A binder at this site on the ADP-ribose pyrophosphatase YjhB, a NUDIX-family protein from Actinomycetes, has to cover nonpolar side chains while accommodating the charged and polar groups among them. The surface is assembled from strands, the end of a helix and several loops, and it carries both acidic and basic residues. The binder is a nanobody, numbered sequentially along its chain, as is the target. All structures and binding effects described here are computed, and none has been measured.

Target sequence: MSTRANPTVDVCVLLTREDGRVLLGQRTGTGFADGQFGIPGGHLEEGESVAQGAARELKEEVGVFIDPADLECAHVAHHRNDQGQTRIGFFFTTTRWQGTPTNMEPDLCSGLSWVNPADLSTNTIPYIATIIDRIRSGEVFSVHGWDGAH

Starting nanobody: QVQLVESVGGLVQPGDSLRLSCAASGPPSRFKGMAWFRQVPGKEREFVSHINLYGGTLYADSVEGRFTISRDSAKRTVYLQMNTLAPEDTAAYYCAAARSPAFLSSRESDFASWGQGTLVTVSS

In the starting model, Y54 of the nanobody's CDR2 lies among target L14, T16, V22, P117, I135 and R136. CDR3 reaches target T93, G138 and V140, while CDR1 K32 and framework R76 form salt bridges with target E72 and E18, respectively. Each variant is compared with its parent, the best design up to that point. Mutations always refer to the nanobody.

R30Y/A102Y, which changes CDR1 and CDR3 together, ranks lower than the starting design. Y30 removes a positive charge from the vicinity of target R96 but finds no lasting contact. A102 only grazes target A74, I135 and G138, whereas Y102 lies against E72 and A74. The pose shifts, and losses include the K32 salt bridge and the contact of Y54 with target L14. The extra bulk may displace the binder, although the two mutations cannot be judged separately.

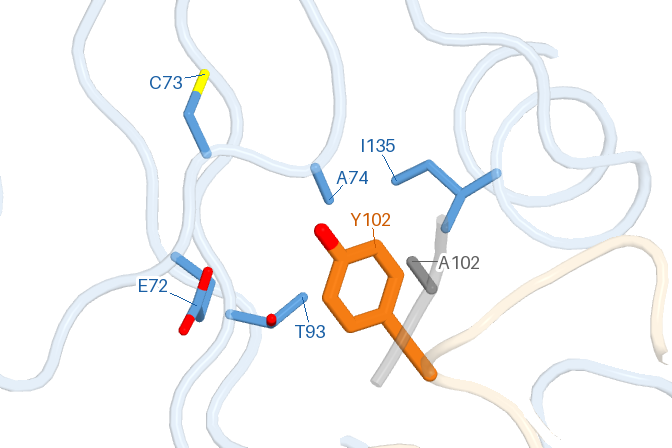
A102Y near target E72, A74 and I135, with the old side chain in gray, the new one in orange and target residues in blue. These views use one predicted model apiece and draw its polar contacts as dashes; the text goes by what most predictions agree on, which may be fewer bonds.

L53Y, in CDR2, is predicted to bind far more weakly. The leucine rests against target T16 and G20, and with tyrosine the complex has no reliable model. A long, rigid ring probably fits poorly where the side chain approaches the target backbone so closely.

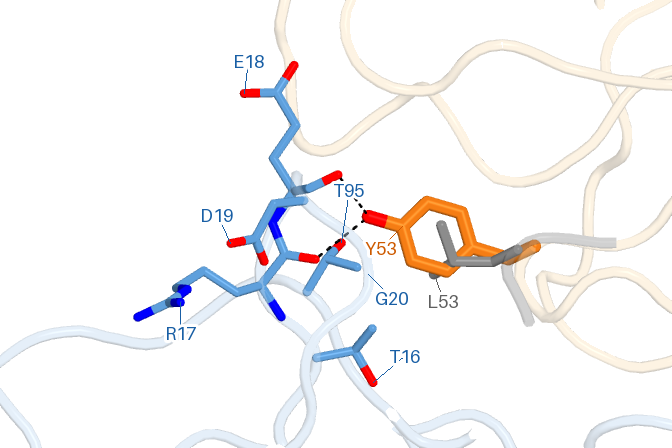
L53Y beside target T16, E18 and G20.

The CDR3 mutation R99Y ranks lower. R99 makes only marginal contact with target E72, yet the tyrosine variant cannot be placed with confidence. The contacts explain little here, though the arginine may contribute long-range attraction or support the loop's shape.

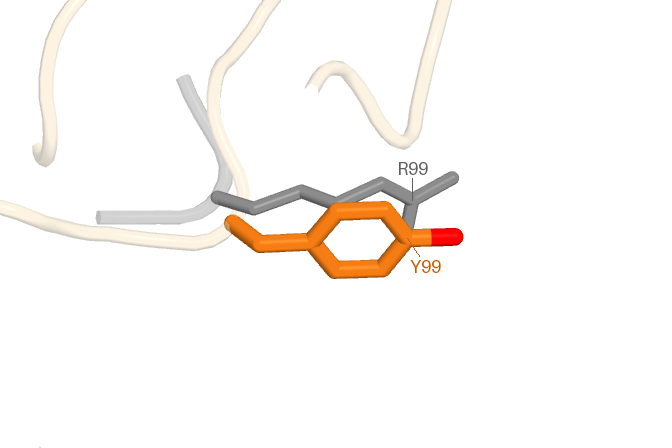
R99Y, with no target residue close enough to be drawn.

With F31N in CDR1, predicted affinity is about unchanged. The phenylalanine skims target E18, and the asparagine is similarly peripheral near T95. Nanobody S73 gains a hydrogen bond to the E18 backbone and P101 meets E72, while L53, G56 and R76 each give up an interaction. These changes appear to balance, and the starting design remains the parent.

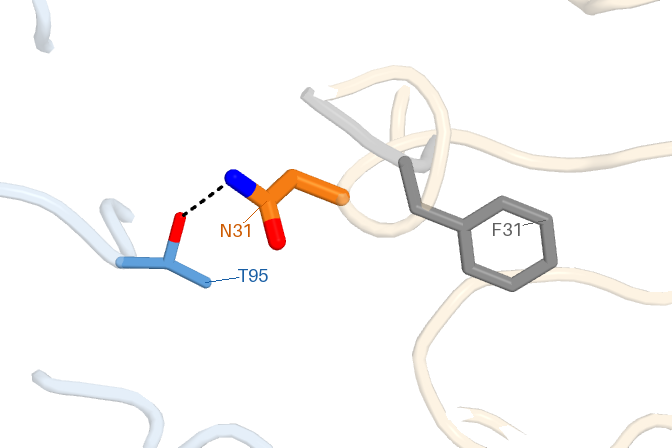
F31N near target T95, with the old binder laid onto the new pose.

L58K, in CDR2, ranks higher and becomes the parent. Neither leucine nor lysine has a persistent contact with the target. Elsewhere, nanobody S29 comes to rest against target R96, and G56 loses its backbone hydrogen bond to R136. The gain is presumably indirect, since the contacts offer no clear cause.

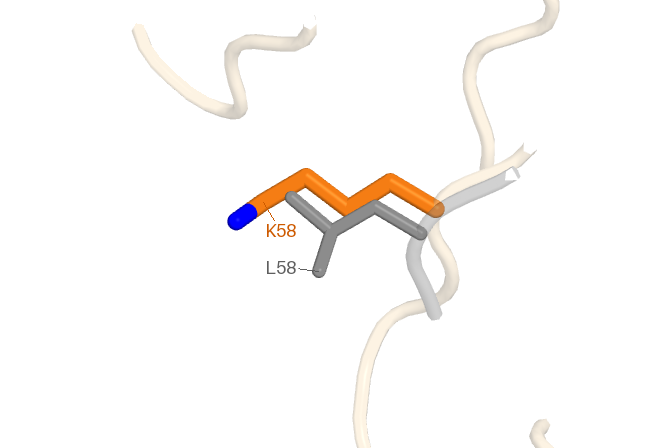
L58K, with no target residue near enough to be shown.

The CDR3 pair P101D/A102N is expected to hurt binding. In place of the proline's contact with target T93, D101 hydrogen-bonds to T93 and, through its backbone, to E72. N102 bonds to the A74 backbone and lies against A74 and I135. However, D101 puts a carboxylate beside that of E72. Nanobody R30 also takes over from S29 at target T95 and R96, and framework R71 loses its bond to the E18 backbone. Charge repulsion and the cost of burying polar groups may outweigh the new hydrogen bonds.

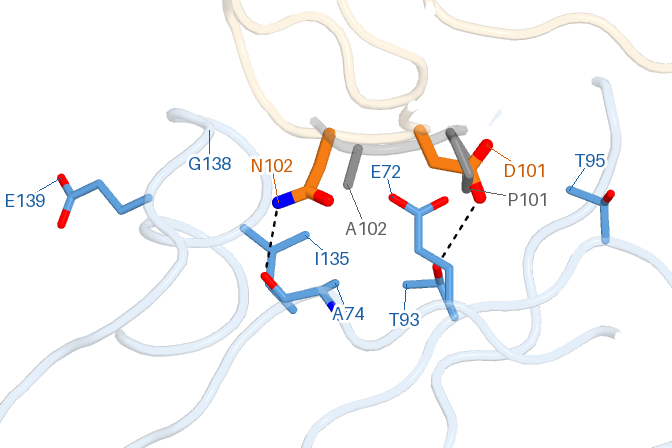
P101D/A102N among target E72, A74, T93 and I135.

Y54G/S100T, spanning CDR2 and CDR3, ranks far lower. In the parent, Y54 fills a largely nonpolar pocket, hydrogen-bonds to target T16 and T93, and bonds to R136 through its backbone, while S100 hydrogen-bonds to target E72. The variant has no dependable binding mode. Emptying the pocket is a likely cause, but the threonine may contribute too.

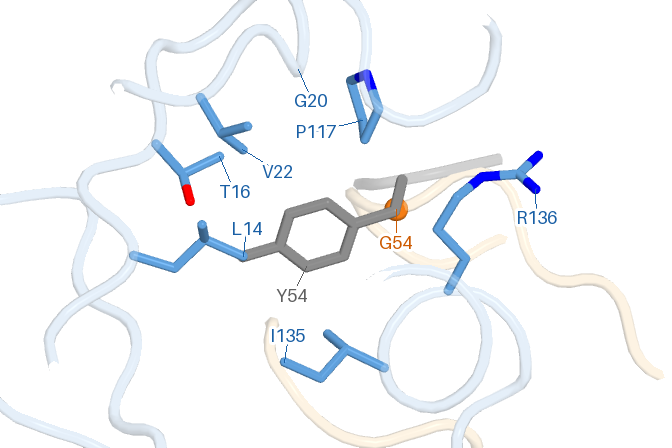
Y54G, laid onto the parent's pose, with target L14, T16, V22, P117, I135 and R136.

Y54E alone is predicted to bind much more weakly. The tyrosine's network of contacts gives way to an uncertain pose. A carboxylate is costly to remove from water, and target L14, V22, P117 and I135 would offer it little in return.

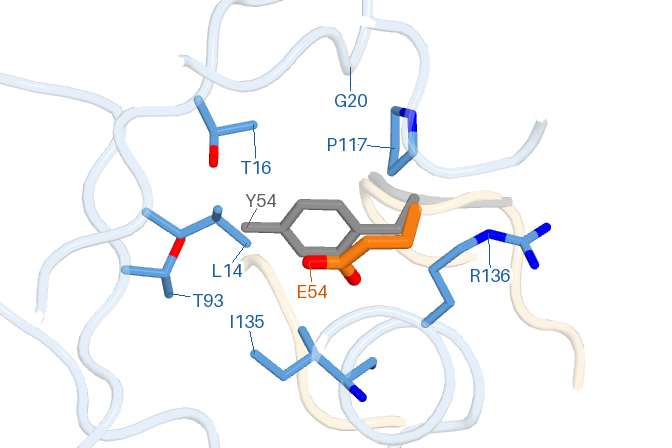
Y54E, laid onto the parent's pose, near target L14, T16, T93 and I135.

Y54F ranks lower. The ring stays in the pocket against target V22, T93, I135 and R136, and the backbone bond to R136 survives. Without the hydroxyl, the hydrogen bonds to T16 and T93 disappear, as does close contact with L14, T16 and P117. CDR3 gains some packing against target E72 and A74, but nanobody R71 and S100 lose their hydrogen bonds. The ring thus seems sufficient to hold the pose, with the hydroxyl improving the fit in this parent.

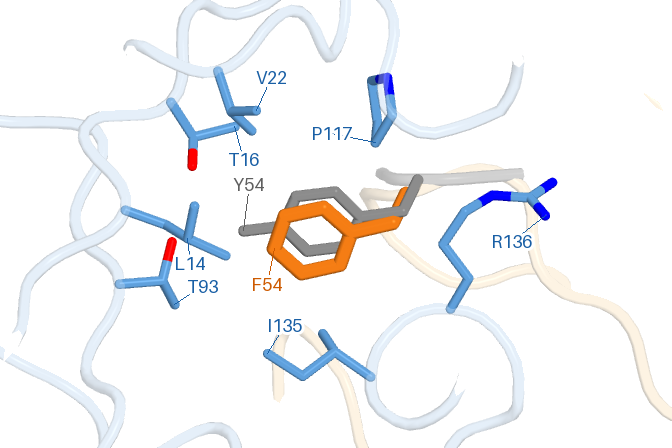
Y54F among target L14, T16, V22, T93, I135 and R136.

For F31K/A102F, in CDR1 and CDR3, predicted affinity is far lower. In the current parent F31 lies against target E18, and A102 sits lightly by A74, I135 and G138. No trustworthy pose emerges for the variant. Crowding by a ring at 102 would be consistent with R30Y/A102Y, although the effect of the lysine is not isolated.

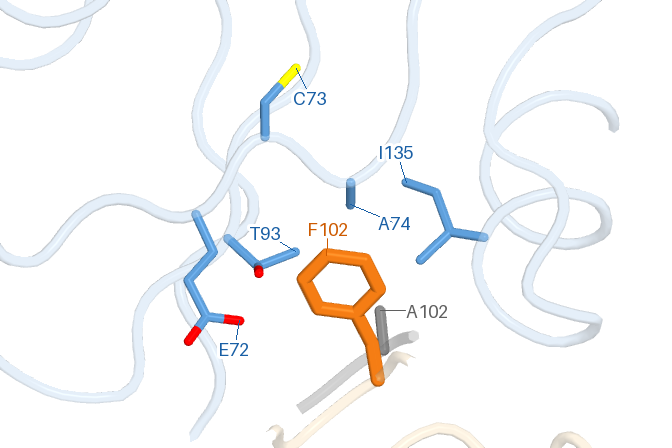
A102F near target E72, A74, T93 and I135.

Y54K is expected to hurt binding severely. As with glutamate, the pocket contacts are replaced by an unresolved pose. The similar result with either charge suggests that this pocket needs a neutral, aromatic occupant.

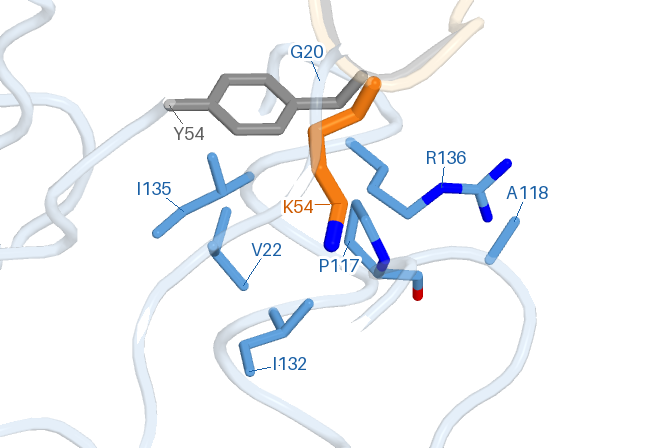
Y54K, laid onto the parent's pose, near target V22, P117, I135 and R136.

P101I, in CDR3, is predicted to bind far more tightly and is carried forward. Proline contacts only target T93, whereas isoleucine extends across T93, T94 and T95. The backbones of both I101 and A102 now hydrogen-bond to target E72, and F103 gains contact with A74. Replacing proline frees a backbone NH, which plausibly helps the loop engage E72. D101 also bonds to E72 through its backbone, but isoleucine does so with a neutral, branched side chain suited to the threonines' methyl groups.

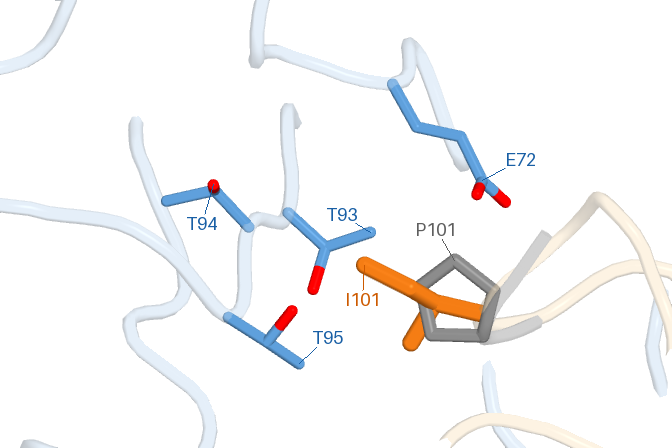
P101I against target E72, T93, T94 and T95.

N52P, in CDR2, ranks far below the new parent. N52 hydrogen-bonds to the backbone of target R136, and the proline variant has no credible docked structure. Proline cannot donate that bond and may also distort the loop that presents Y54.

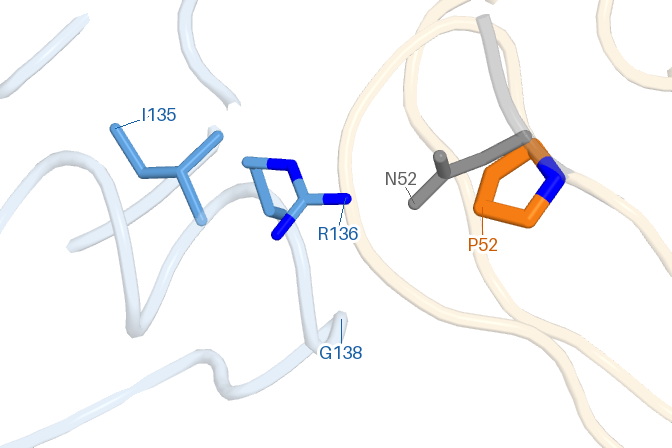
N52P, laid onto the parent's pose, beside target I135, R136 and G138.

Y54F/F103L, in CDR2 and CDR3, ranks about level with the parent and is not adopted. F54 again lacks the hydrogen bonds to target T16 and T93, but here it keeps contact with T16 and P117, and L53 regains target G20. L103 gives up the phenylalanine's contacts with A74 and V140 and only brushes E72. The hydroxyl at 54 may matter less once I101 secures CDR3, though the accompanying F103L leaves this uncertain.

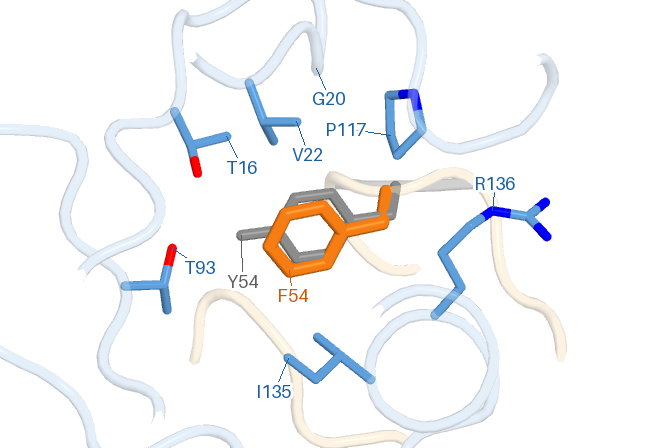
Y54F with target T16, V22, T93, P117, I135 and R136.

S29G/L53I, in CDR1 and CDR2, has higher predicted affinity and becomes the parent. G29 loses the serine's contact with target R96, keeps the backbone bond to T95 and adds one to E18. The backbones of R30 and F31 also bond to E18. I53 retains the leucine's contact with T16 and reaches E18 as well, while I101 settles against target E72. Glycine's flexibility may let CDR1 close around E18 with isoleucine supporting it from the side, but neither mutation can be credited alone.

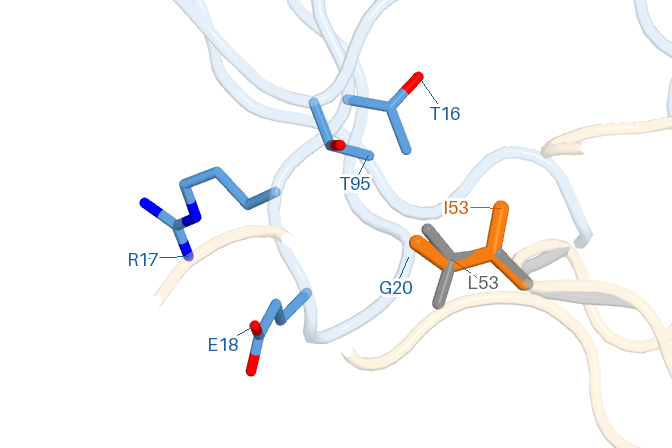
L53I beside target T16, E18 and G20.

A102Q, in CDR3, is predicted to bind more weakly. Glutamine hydrogen-bonds to the backbone of target A74 and lies against A74, I135 and G138. However, the alanine's backbone bond to E72 is lost, and neighboring F103 leaves E72 and A74. The longer side chain appears to gain its own contacts by pushing the loop out of position.

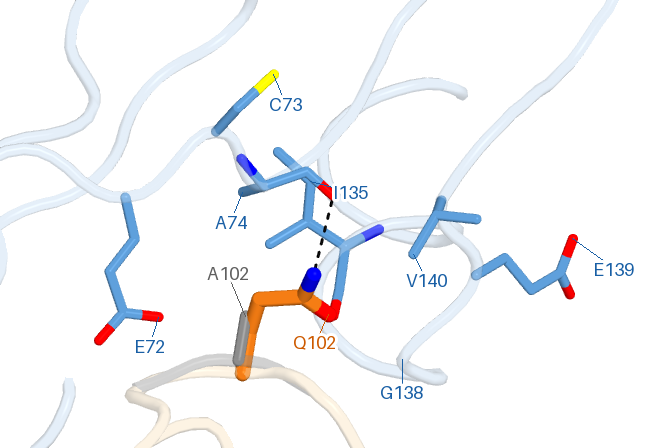
A102Q near target E72, A74, I135 and G138.

A102S leaves predicted affinity essentially the same. Serine preserves the backbone bond to target E72 and adds another through its hydroxyl. It is evidently small enough to fit, but the new bond may do no more than repay the loss of hydration. Alanine is retained.

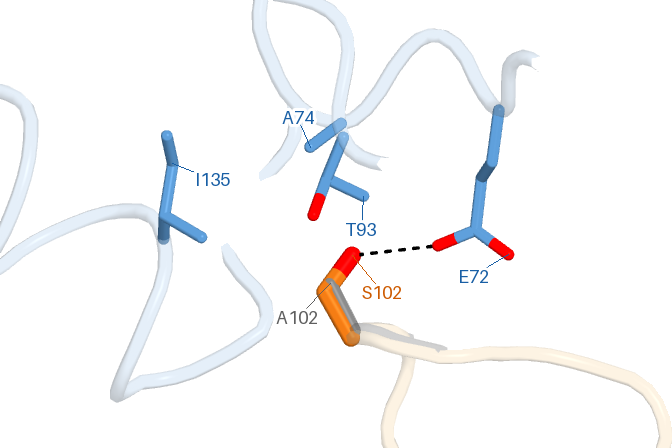
A102S beside target E72, A74 and T93.

F103R, also in CDR3, ranks about the same as the parent. The phenylalanine lies against target E72, A74 and V140. Arginine keeps the V140 contact and exchanges the others for a hydrogen bond to the C73 backbone. Together with Y54F/F103L, this suggests a tolerant position, and phenylalanine stays.

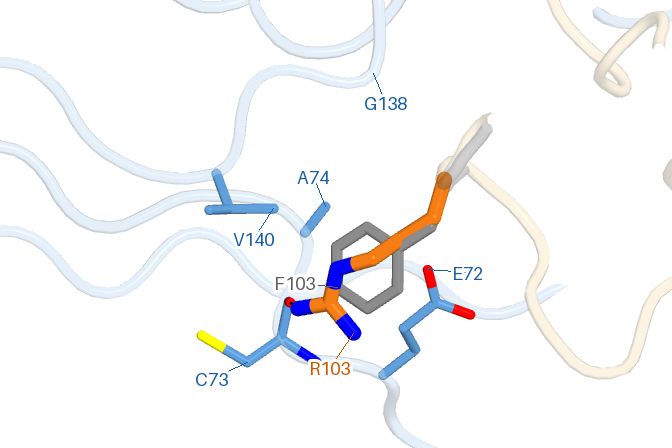
F103R near target E72, C73, A74 and V140.

The best design overall carries S29G/L53I/L58K/P101I. It ranks far higher than the starting nanobody, and its interface is modelled with confidence.

Final nanobody: QVQLVESVGGLVQPGDSLRLSCAASGPPGRFKGMAWFRQVPGKEREFVSHINIYGGTKYADSVEGRFTISRDSAKRTVYLQMNTLAPEDTAAYYCAAARSIAFLSSRESDFASWGQGTLVTVSS

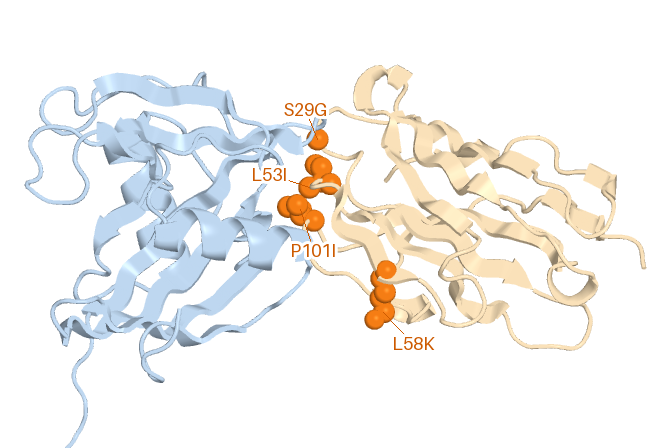
The final complex, with the target in pale blue, the nanobody in pale orange and the side chains that differ from the start as orange spheres.

The predictions favor a binder that fills the pocket formed by target L14, T16, V22, P117, I135 and R136 with an aromatic residue at position 54. Tyrosine is the safest choice because it also bonds to T16 and T93. Beside it, they favor asparagine at 52 to meet the R136 backbone and an aliphatic residue at 53. In CDR3, the clearest gain comes from isoleucine at 101, which covers target T93 to T95, followed by alanine or serine at 102, so that both backbones can bond to E72. Target E18 is well served by the CDR1 backbone, as modelled with G29 and I53 together, and by framework R71 and R76. Lysine is preferred to leucine at 58 for reasons that remain unclear, and position 103 allows some variety.

The predictions disfavor a charge at 54, proline at 52 and tyrosine at 53 or 99. Variants with glycine at 54, an acid at 101 or anything larger than serine at 102 also rank lower, although most of these carry a second mutation. Additional side-chain hydrogen bonds are not in themselves expected to help, particularly when they displace the backbone bonds that hold the loops against the target.